# Interface mutations in a minibinder for a PadR-domain protein

A tyrosine on one of the target's helices, with a pair of strands nearby, marks the site examined here. The target is an Actinomycetes protein containing a PadR transcription regulator N-terminal domain, and the minibinder has 82 residues. All structures and binding outcomes are computed predictions, with no affinity measurements behind them.

Target sequence: MRAAILKLLAERPMHGYEMIQEIAERTQDLWKPSPGSVYPTLQLLVDEGLLVATESEGSKKLFELTDEGRVAVEKIETAPWDEITEGADPGQVNIRAAVGQLFGAVRQAAFAANSEQQQRIIDIVNNARREIYQILGESE

Starting binder: MDPRIRRLLEEMREMLRREGIDEEILDEIMTDIAKILGYEGDDEEMAAAALEDVAEYYNLEYLADVWAEMIEKAREVYRALN

Computed backbone of the complex, before any changes:
Amino acid sequence: MRAAILKLLAERPMHGYEMIQEIAERTQDLWKPSPGSVYPTLQLLVDEGLLVATESEGSKKLFELTDEGRVAVEKIETAPWDEITEGADPGQVNIRAAVGQLFGAVRQAAFAANSEQQQRIIDIVNNARREIYQILGESE
Amino acid sequence: MDPRIRRLLEEMREMLRREGIDEEILDEIMTDIAKILGYEGDDEEMAAAALEDVAEYYNLEYLADVWAEMIEKAREVYRALN
């Protein structure tokens, strides 16, 4: 987490949510950290004098490296998202991305869909699960 | 964990439960909020920024009034811990 935050901020100042989105995008959703993973690390880095936070629009905070933070970044040889994507099976990456998109759609639908629509969505998900098991059984 | 933070987390969970959020998703959200508020830093502004991002991360921006109340309650607790 530290290395990811430092490497991102070496490129430009960012808000916390921008860092989350950048990590997810660069790793093709293999790594999408939550705010509960990111913000405690941001606070530690600020306390260590490697970052500063300034107010931006509303209550959002913009983070940027201090001079000490830029020195710390130079010690990081490989960006964490390069290590993660280099070791990943391309098929596994595509499956994770597809599942992430489906989960986003289902979450939205849970808040907007009526009872009839909810049941249709449940049926879609259950059918998809069943078909996945059929595919895996074909290797036998 | 400070008892005031524990009560705040319970209060936030109940506020979100009343909005009809599924218990599994609610557990995930509250675990994430607990990591943010369970960090013993004194920075109420950092906590507020983090909570705004939680709303965006979990697609809860449509609950703007509830979320604003949750953030204000967090600020009040952090000021009291100061």
């Amino acid at each position: 987490m530290r290395a990811a935050i430092l490497k991102l901020l070496a490129e430009r100042p960012m808000h916390g949510y921008e860092m989350i989105q950048e990590i997810a995008e660069r790793t093709q959703d293999l790594w999408k950290p939550s705010p509960g993973s990111v913000y405690p690390t941001l606070q530690l880095l600020v306390d260590e004098g490697l970052l500063v936070a300034t107010e931006s629009e509303g209550s959002k905070k913009l983070f940027e490296l201090t001079d000490e933070g830029r020195v710390a970044v130079e010690k990081i040889e490989t960006a964490p998202w390069d290590e993660i994507t280099e070791g990943a099976d391309p098929g596994q990456v595509n499956i994770r991305a597809a599942v992430g998109q489906l989960f986003g759609a289902v979450r939205q639908a849970a808040f907007a869909a009526n009872s009839e629509q909810q049941q249709r969505i449940i049926d879609i998900v259950n059918n998809a699960r069943r078909e996945i098991y059929q595919i895996l059984g074909e290797s036998e | 964990m400070d008892p005031r933070i524990r009560r705040l987390l319970e209060e936030m969970r109940e506020m979100l439960r009343r909005e009809g959020i599924d218990e599994e998703i609610l557990d995930e959200i509250m675990t994430d909020i607990a990591k943010i508020l369970g960090y013993e830093g004194d920075d109420e502004e950092m906590a507020a920024a983090a909570l705004e991002d939680v709303a965006e991360y979990y697609n809860l921006e449509y609950l703007a009034d509830v979320w604003a109340e949750m953030i204000e309650k967090a600020r009040e607790v952090y000021r009291a811990l100061n």

Mutations are always in the binder. Each variant is built on and compared with the baseline, the best design up to that point.

## Around target Ser34, Gly36 and Tyr39

The p.Asp32Leu variant ranks far worse. In binder helix 2, Asp32 hydrogen-bonds to target Ser34 and the backbone of Gly36, where a loop enters a helix. Leucine's side chain can make neither bond, which probably explains why no reliable binding mode emerges.

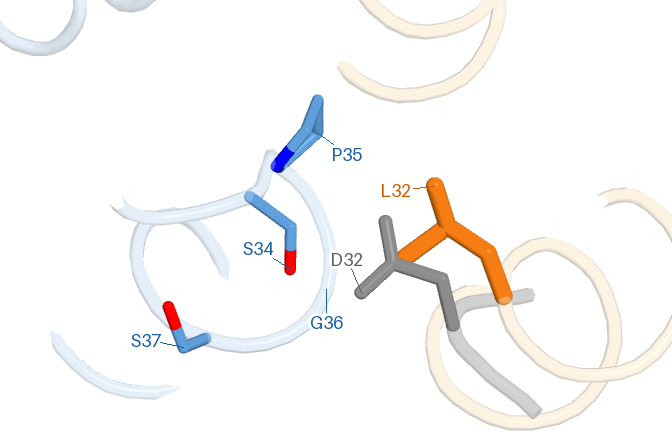
Binder p.Asp32Leu beside target Ser34, Pro35, Gly36 and Ser37, with the old side chain gray, the new one orange and target residues blue. These views use one predicted model apiece and draw its polar contacts as dashes; the text follows the consensus of the predictions, so the two can differ.

In helix 3, p.Ala49Leu/p.Glu56Tyr is predicted to be neutral. Leu49 adds target Tyr39 to alanine's contact with Lys61, but Tyr56 leaves target Tyr17 and only grazes Gln21. Binder Asp53 also loses its bond to the target's Tyr17 backbone. Gains and losses may cancel, and the baseline stands.

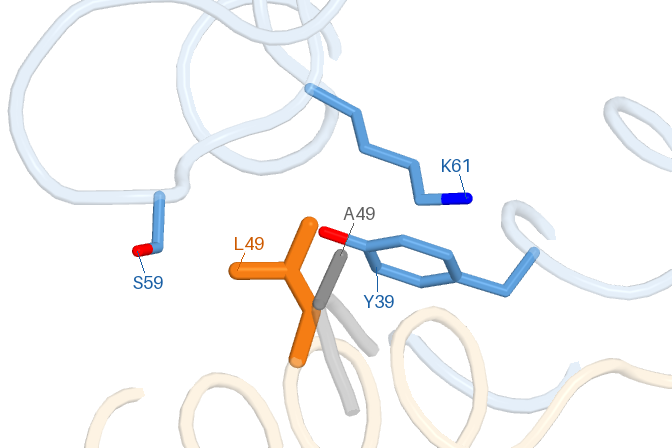
Binder p.Ala49Leu with target Tyr39, Ser59 and Lys61.

With p.Asp32Trp/p.Lys35Tyr, the modelled interaction gets much weaker. Two aromatic rings replace the hydrogen-bonding aspartate and a lysine that rests against target Gly36. The binder's placement becomes uncertain, so new contacts cannot be assigned.

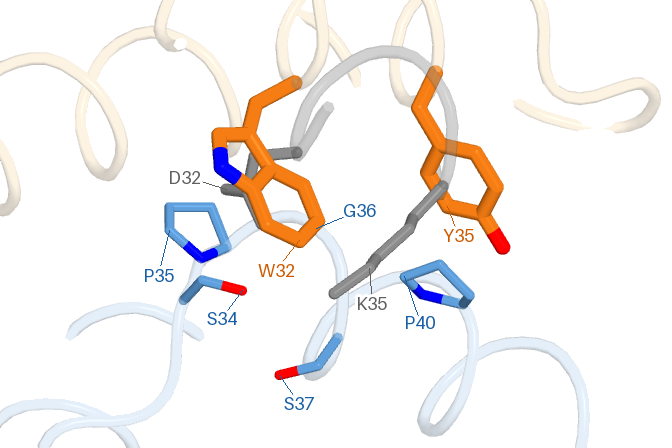
Binder p.Asp32Trp/p.Lys35Tyr near target Ser34, Gly36 and Pro40.

The pair p.Asp32His/p.Tyr57Leu is predicted to be strongly deleterious. Besides replacing Asp32, it removes a helix 3 ring that lies across target Ile20 and Lys32 through Pro35 and bonds to the Lys32 backbone. Again the complex is not reliably modelled, and either loss could be responsible.

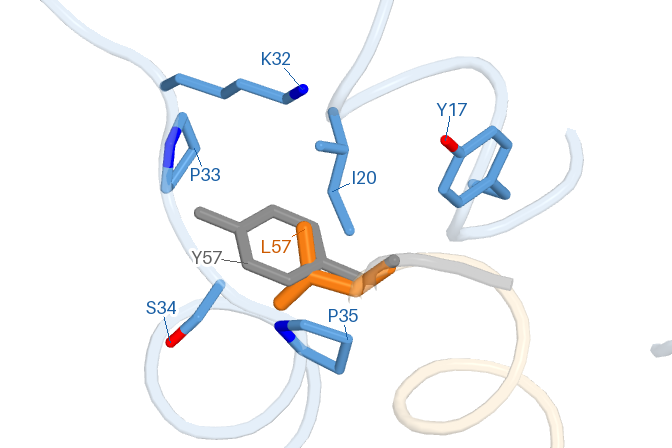
Binder p.Tyr57Leu, overlaid on the earlier design's pose, with target Ile20 and Lys32 through Pro35.

Next, p.Lys35Tyr/p.Ala49Gly ranks worse. Tyr35 still meets target Gly36, but binder Asp32 loses its hydrogen bond there. Gly49 gives up target Lys61 and merely brushes Tyr39; glycine may also loosen helix 3. The starting design remains the baseline.

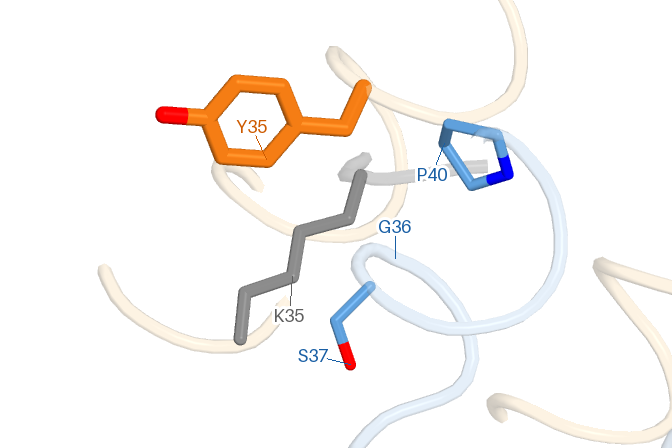
Binder p.Lys35Tyr with target Gly36, Ser37 and Pro40.

## The target's strands and the binder loop after helix 3

The p.Glu45Asp/p.Ala49Glu variant is expected to enhance affinity and becomes the baseline. Asp45, like the glutamate before it, sits near the negative charge of target Glu55. Glu49 reaches much further than alanine, hydrogen-bonding to target Tyr39 and the Lys61 backbone while touching Lys60. This bridge between helix and strand plausibly outweighs the contacts lost at target Tyr17 and Ile20, although neither mutation is tested alone.

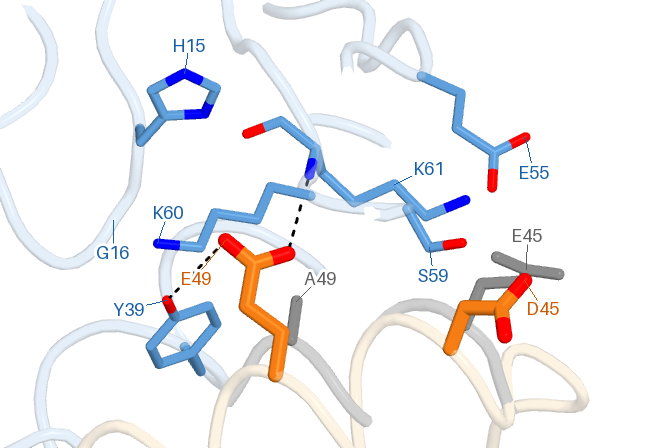
Binder p.Glu45Asp/p.Ala49Glu with target Tyr39, Glu55, Lys60 and Lys61.

For p.Asp45Lys/p.Tyr62Gln, the ranking is essentially unchanged. Lys45 turns the like-charge pairing with target Glu55 into a salt bridge, and Gln62 keeps the loop's contact with target Phe111. Exposed salt bridges often yield little because water already solvates both partners. Neither mutation is retained.

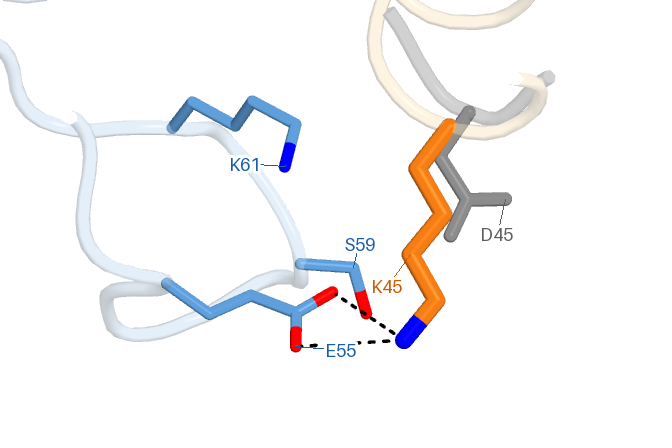
Binder p.Asp45Lys with target Glu55, Ser59 and Lys61.

The combination p.Ala50Asn/p.Asn59Met is expected to reduce affinity sharply. Asn50 puts a larger, polar group against target Tyr39, while loop residue 59 moves from target Arg107 to Phe103. The binder shifts, losing the salt bridge from its Asp43 to target Lys61 and the contact from its Met46 to target Phe63. Crowding at position 50 is one possible cause.

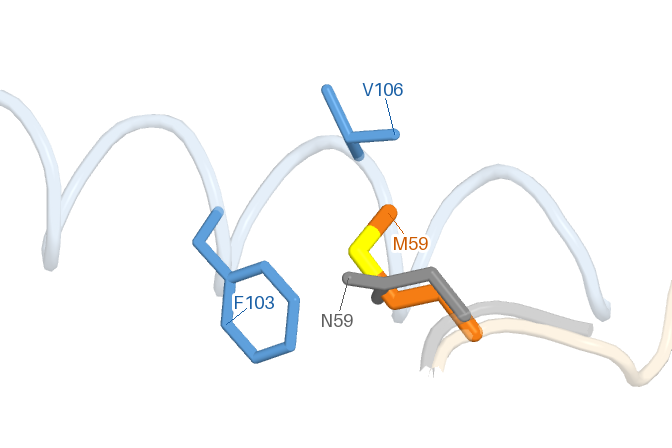
Binder p.Asn59Met near target Phe103 and Val106, with the old binder overlaid on the new pose.

## Target Tyr39 and Tyr17

With p.Glu40Asn/p.Met46Leu, the modelled interaction gets stronger, and both mutations are carried forward. Glu40 in helix 2 has no persistent partner, whereas Asn40 lies against target Tyr39 and hydrogen-bonds to its backbone. Leu46 preserves methionine's contacts with target Tyr39, Lys61 and Phe63. The short amide's new bond is a likely contributor, though the less flexible leucine may also help.

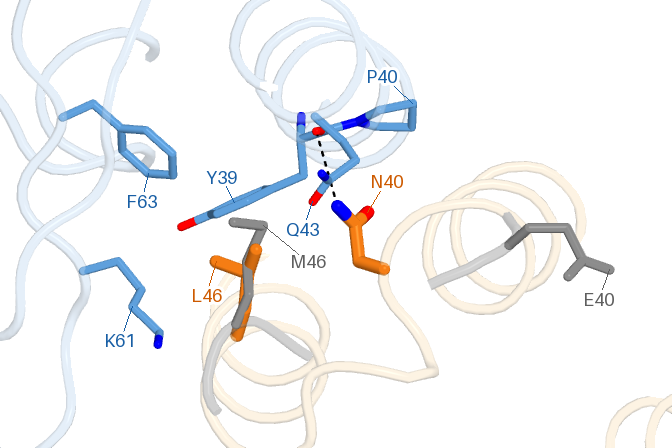
Binder p.Glu40Asn/p.Met46Leu with target Tyr39, Pro40, Gln43, Lys61 and Phe63.

The p.Glu56Phe/p.Tyr62Ala variant is predicted to be neutral and is set aside. In the baseline, Glu56 hydrogen-bonds to target Tyr17 and Tyr62 touches target Phe111. Neither replacement holds a lasting contact, suggesting that those interactions contribute little.

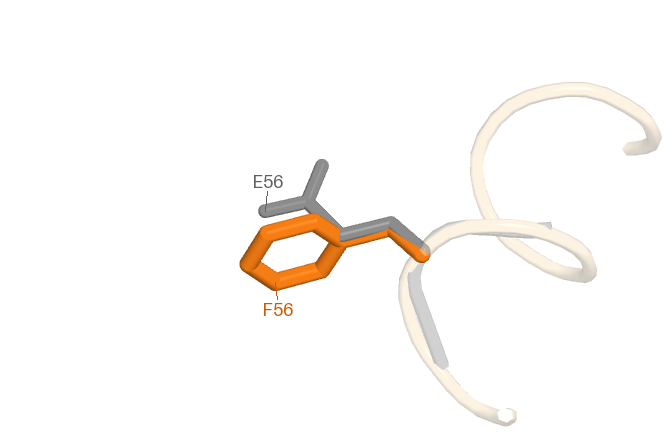
Binder p.Glu56Phe, with the old binder overlaid on the new pose and no target residue close enough to draw.

On its own, p.Glu56Arg is predicted to be beneficial and joins the baseline. Arginine stays against target Tyr17 but lacks glutamate's hydrogen bond, so the contacts alone do not explain the gain. A cation beside an aromatic ring can be favorable, as might one fewer acid on this acidic helix.

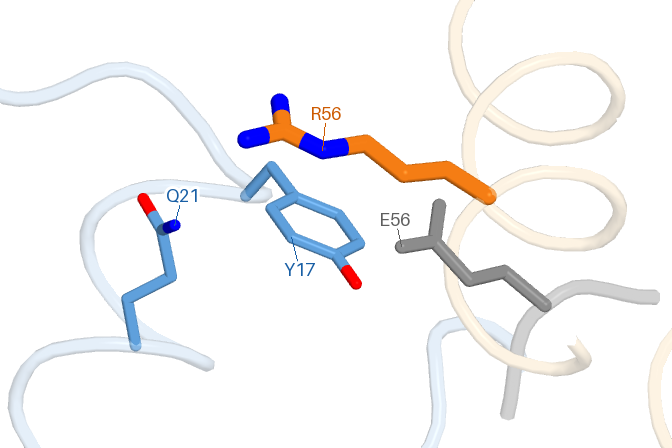
Binder p.Glu56Arg with target Tyr17 and Gln21.

## Helix 3 between target Tyr39 and Lys61

The p.Asp22Tyr/p.Ala50Ser variant ranks worse. Loop position 22 has no regular target partner with either side chain. Ser50 still touches target Tyr39, but binder Asn40 loses its hold on that residue. A hydroxyl may suit the ring less well than alanine's plain methyl, although an indirect effect of Tyr22 is possible.

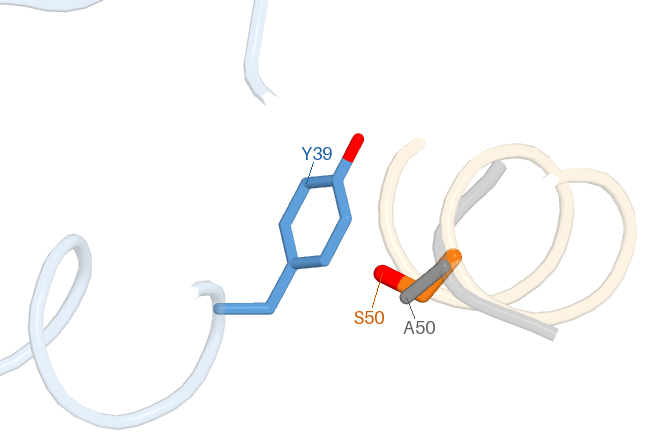
Binder p.Ala50Ser with target Tyr39.

Introducing p.Glu49Trp is expected to reduce affinity greatly. Tryptophan spreads over target Ser59, Lys60 and Lys61 and bonds to the Ser59 backbone. However, glutamate's bonds to target Tyr39 and Lys61 disappear, as does the bond from binder Asn40. Covering the strand apparently cannot replace the polar bridge.

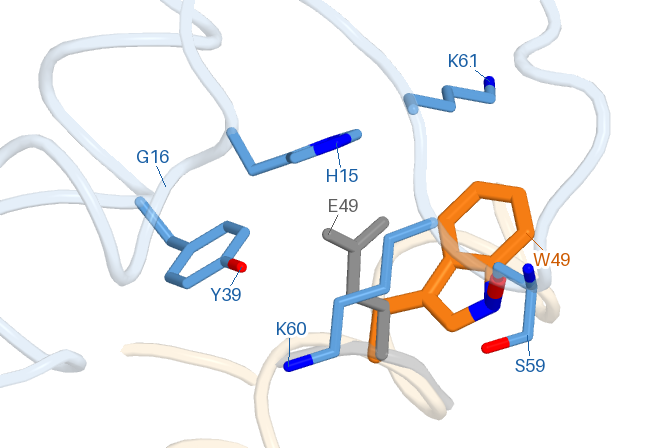
Binder p.Glu49Trp with target Tyr39, Ser59, Lys60 and Lys61.

Under p.Tyr39Phe/p.Glu49Gly, the modelled interaction weakens. The binder's own residue 39, in helix 2, keeps target Pro40 but loses Leu44. Gly49 has no side chain for the bridge and scarcely reaches target Tyr39. That seems the likelier cause, but the two effects are not separated.

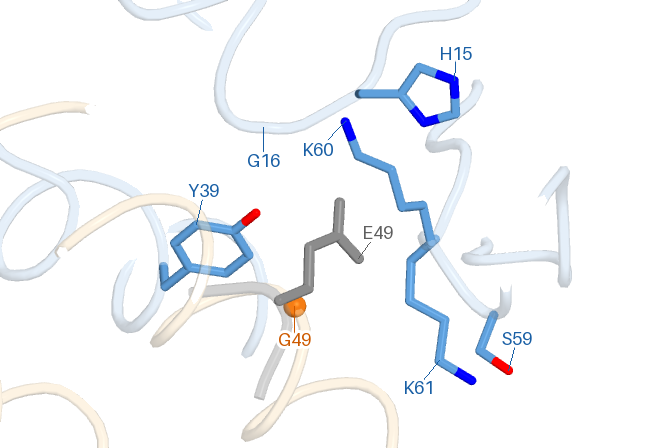
Binder p.Glu49Gly with target Tyr39, Lys60 and Lys61.

The single mutation p.Ala50Leu ranks far worse. Leucine still contacts target Tyr39, yet binder Asn40 disengages from it and binder Asp32 sits less closely against target Gly36. Together with the asparagine and serine variants, this suggests a tight space best filled by a methyl group.

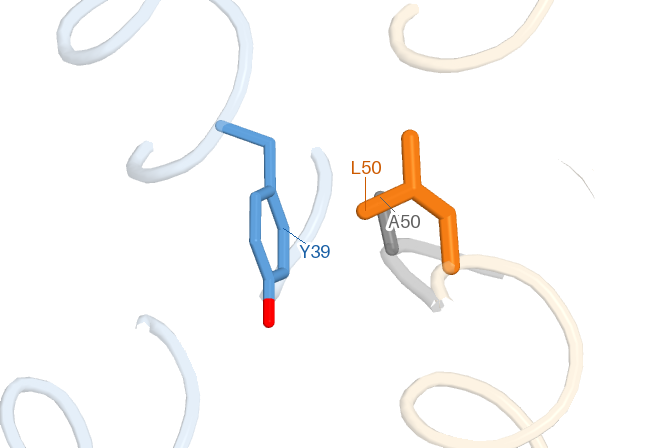
Binder p.Ala50Leu with target Tyr39.

For p.Asp32Gln/p.Glu49Lys, the predicted effect is severely deleterious. Gln32 retains both hydrogen bonds to target Ser34 and Gly36. Lys49 abandons target Tyr39 and Lys61 for the Ser59 backbone, bringing positive charge beside Lys60. The contacts point toward position 49, without excluding a cost from glutamine.

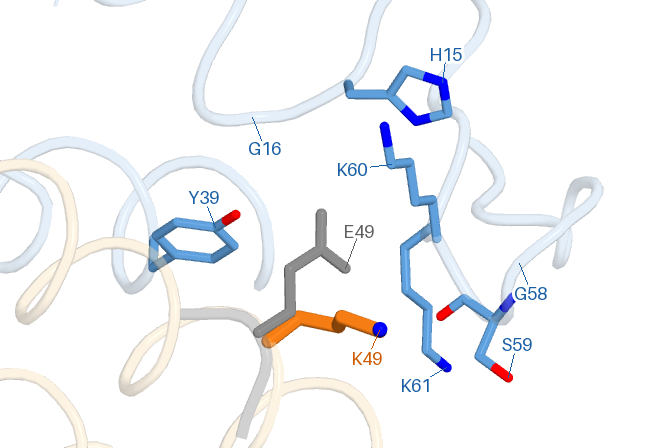
Binder p.Glu49Lys with target Tyr39, Ser59, Lys60 and Lys61.

The p.Leu46Tyr mutation is expected to lower affinity. Tyrosine keeps the contact with target Tyr39 but loses Lys61. Binder Tyr39 gains a hydrogen bond to target Asp47, while binder Asn40 loses its own bond. The rigid ring probably fits here less well than leucine or methionine.

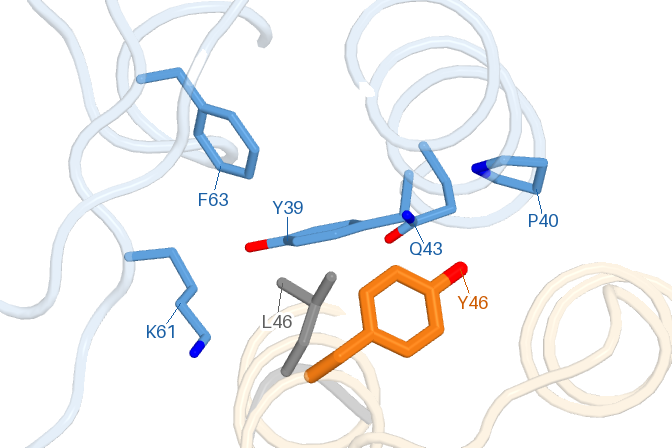
Binder p.Leu46Tyr with target Tyr39, Gln43, Lys61 and Phe63.

## The interface as a whole

The best design carries p.Glu40Asn/p.Glu45Asp/p.Met46Leu/p.Ala49Glu/p.Glu56Arg. It ranks far better than the starting binder, and its interface is predicted with confidence.

Final binder: MDPRIRRLLEEMREMLRREGIDEEILDEIMTDIAKILGYNGDDEDLAAEALEDVARYYNLEYLADVWAEMIEKAREVYRALN

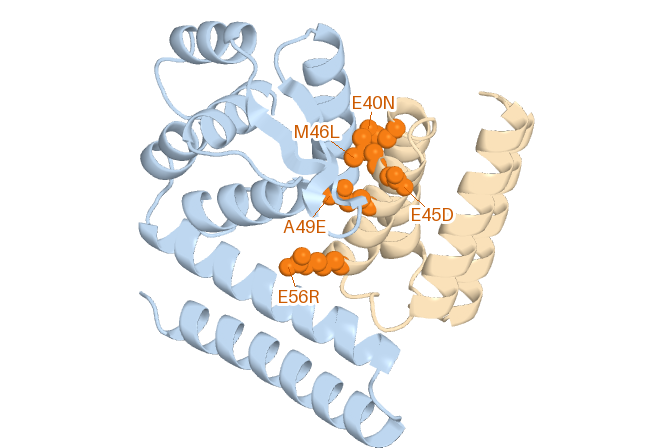
The final complex, with the target pale blue, the binder pale orange and side chains that differ from the start shown as orange spheres.

The predictions favor a binder that surrounds target Tyr39 with well-fitted side chains: a short amide at binder position 40, an aliphatic residue at 46, glutamate at 49 bridging to the target's Lys61 backbone, and alanine at 50. Binder Asp53 adds another hydrogen bond to this tyrosine, though it is never varied.

Near target Ser34 to Gly36, the models favor aspartate at binder position 32. They place binder Ile36, Val54 and Tyr57 around target Pro35, but none of these is tested alone. Arginine is preferred at binder position 56, beside target Tyr17, while positions 45 and 62 appear tolerant.

The changes to avoid, by these predictions, are replacing Asp32, enlarging Ala50 or making it polar, placing an aromatic ring at 46, and trading Glu49 for glycine, tryptophan or lysine.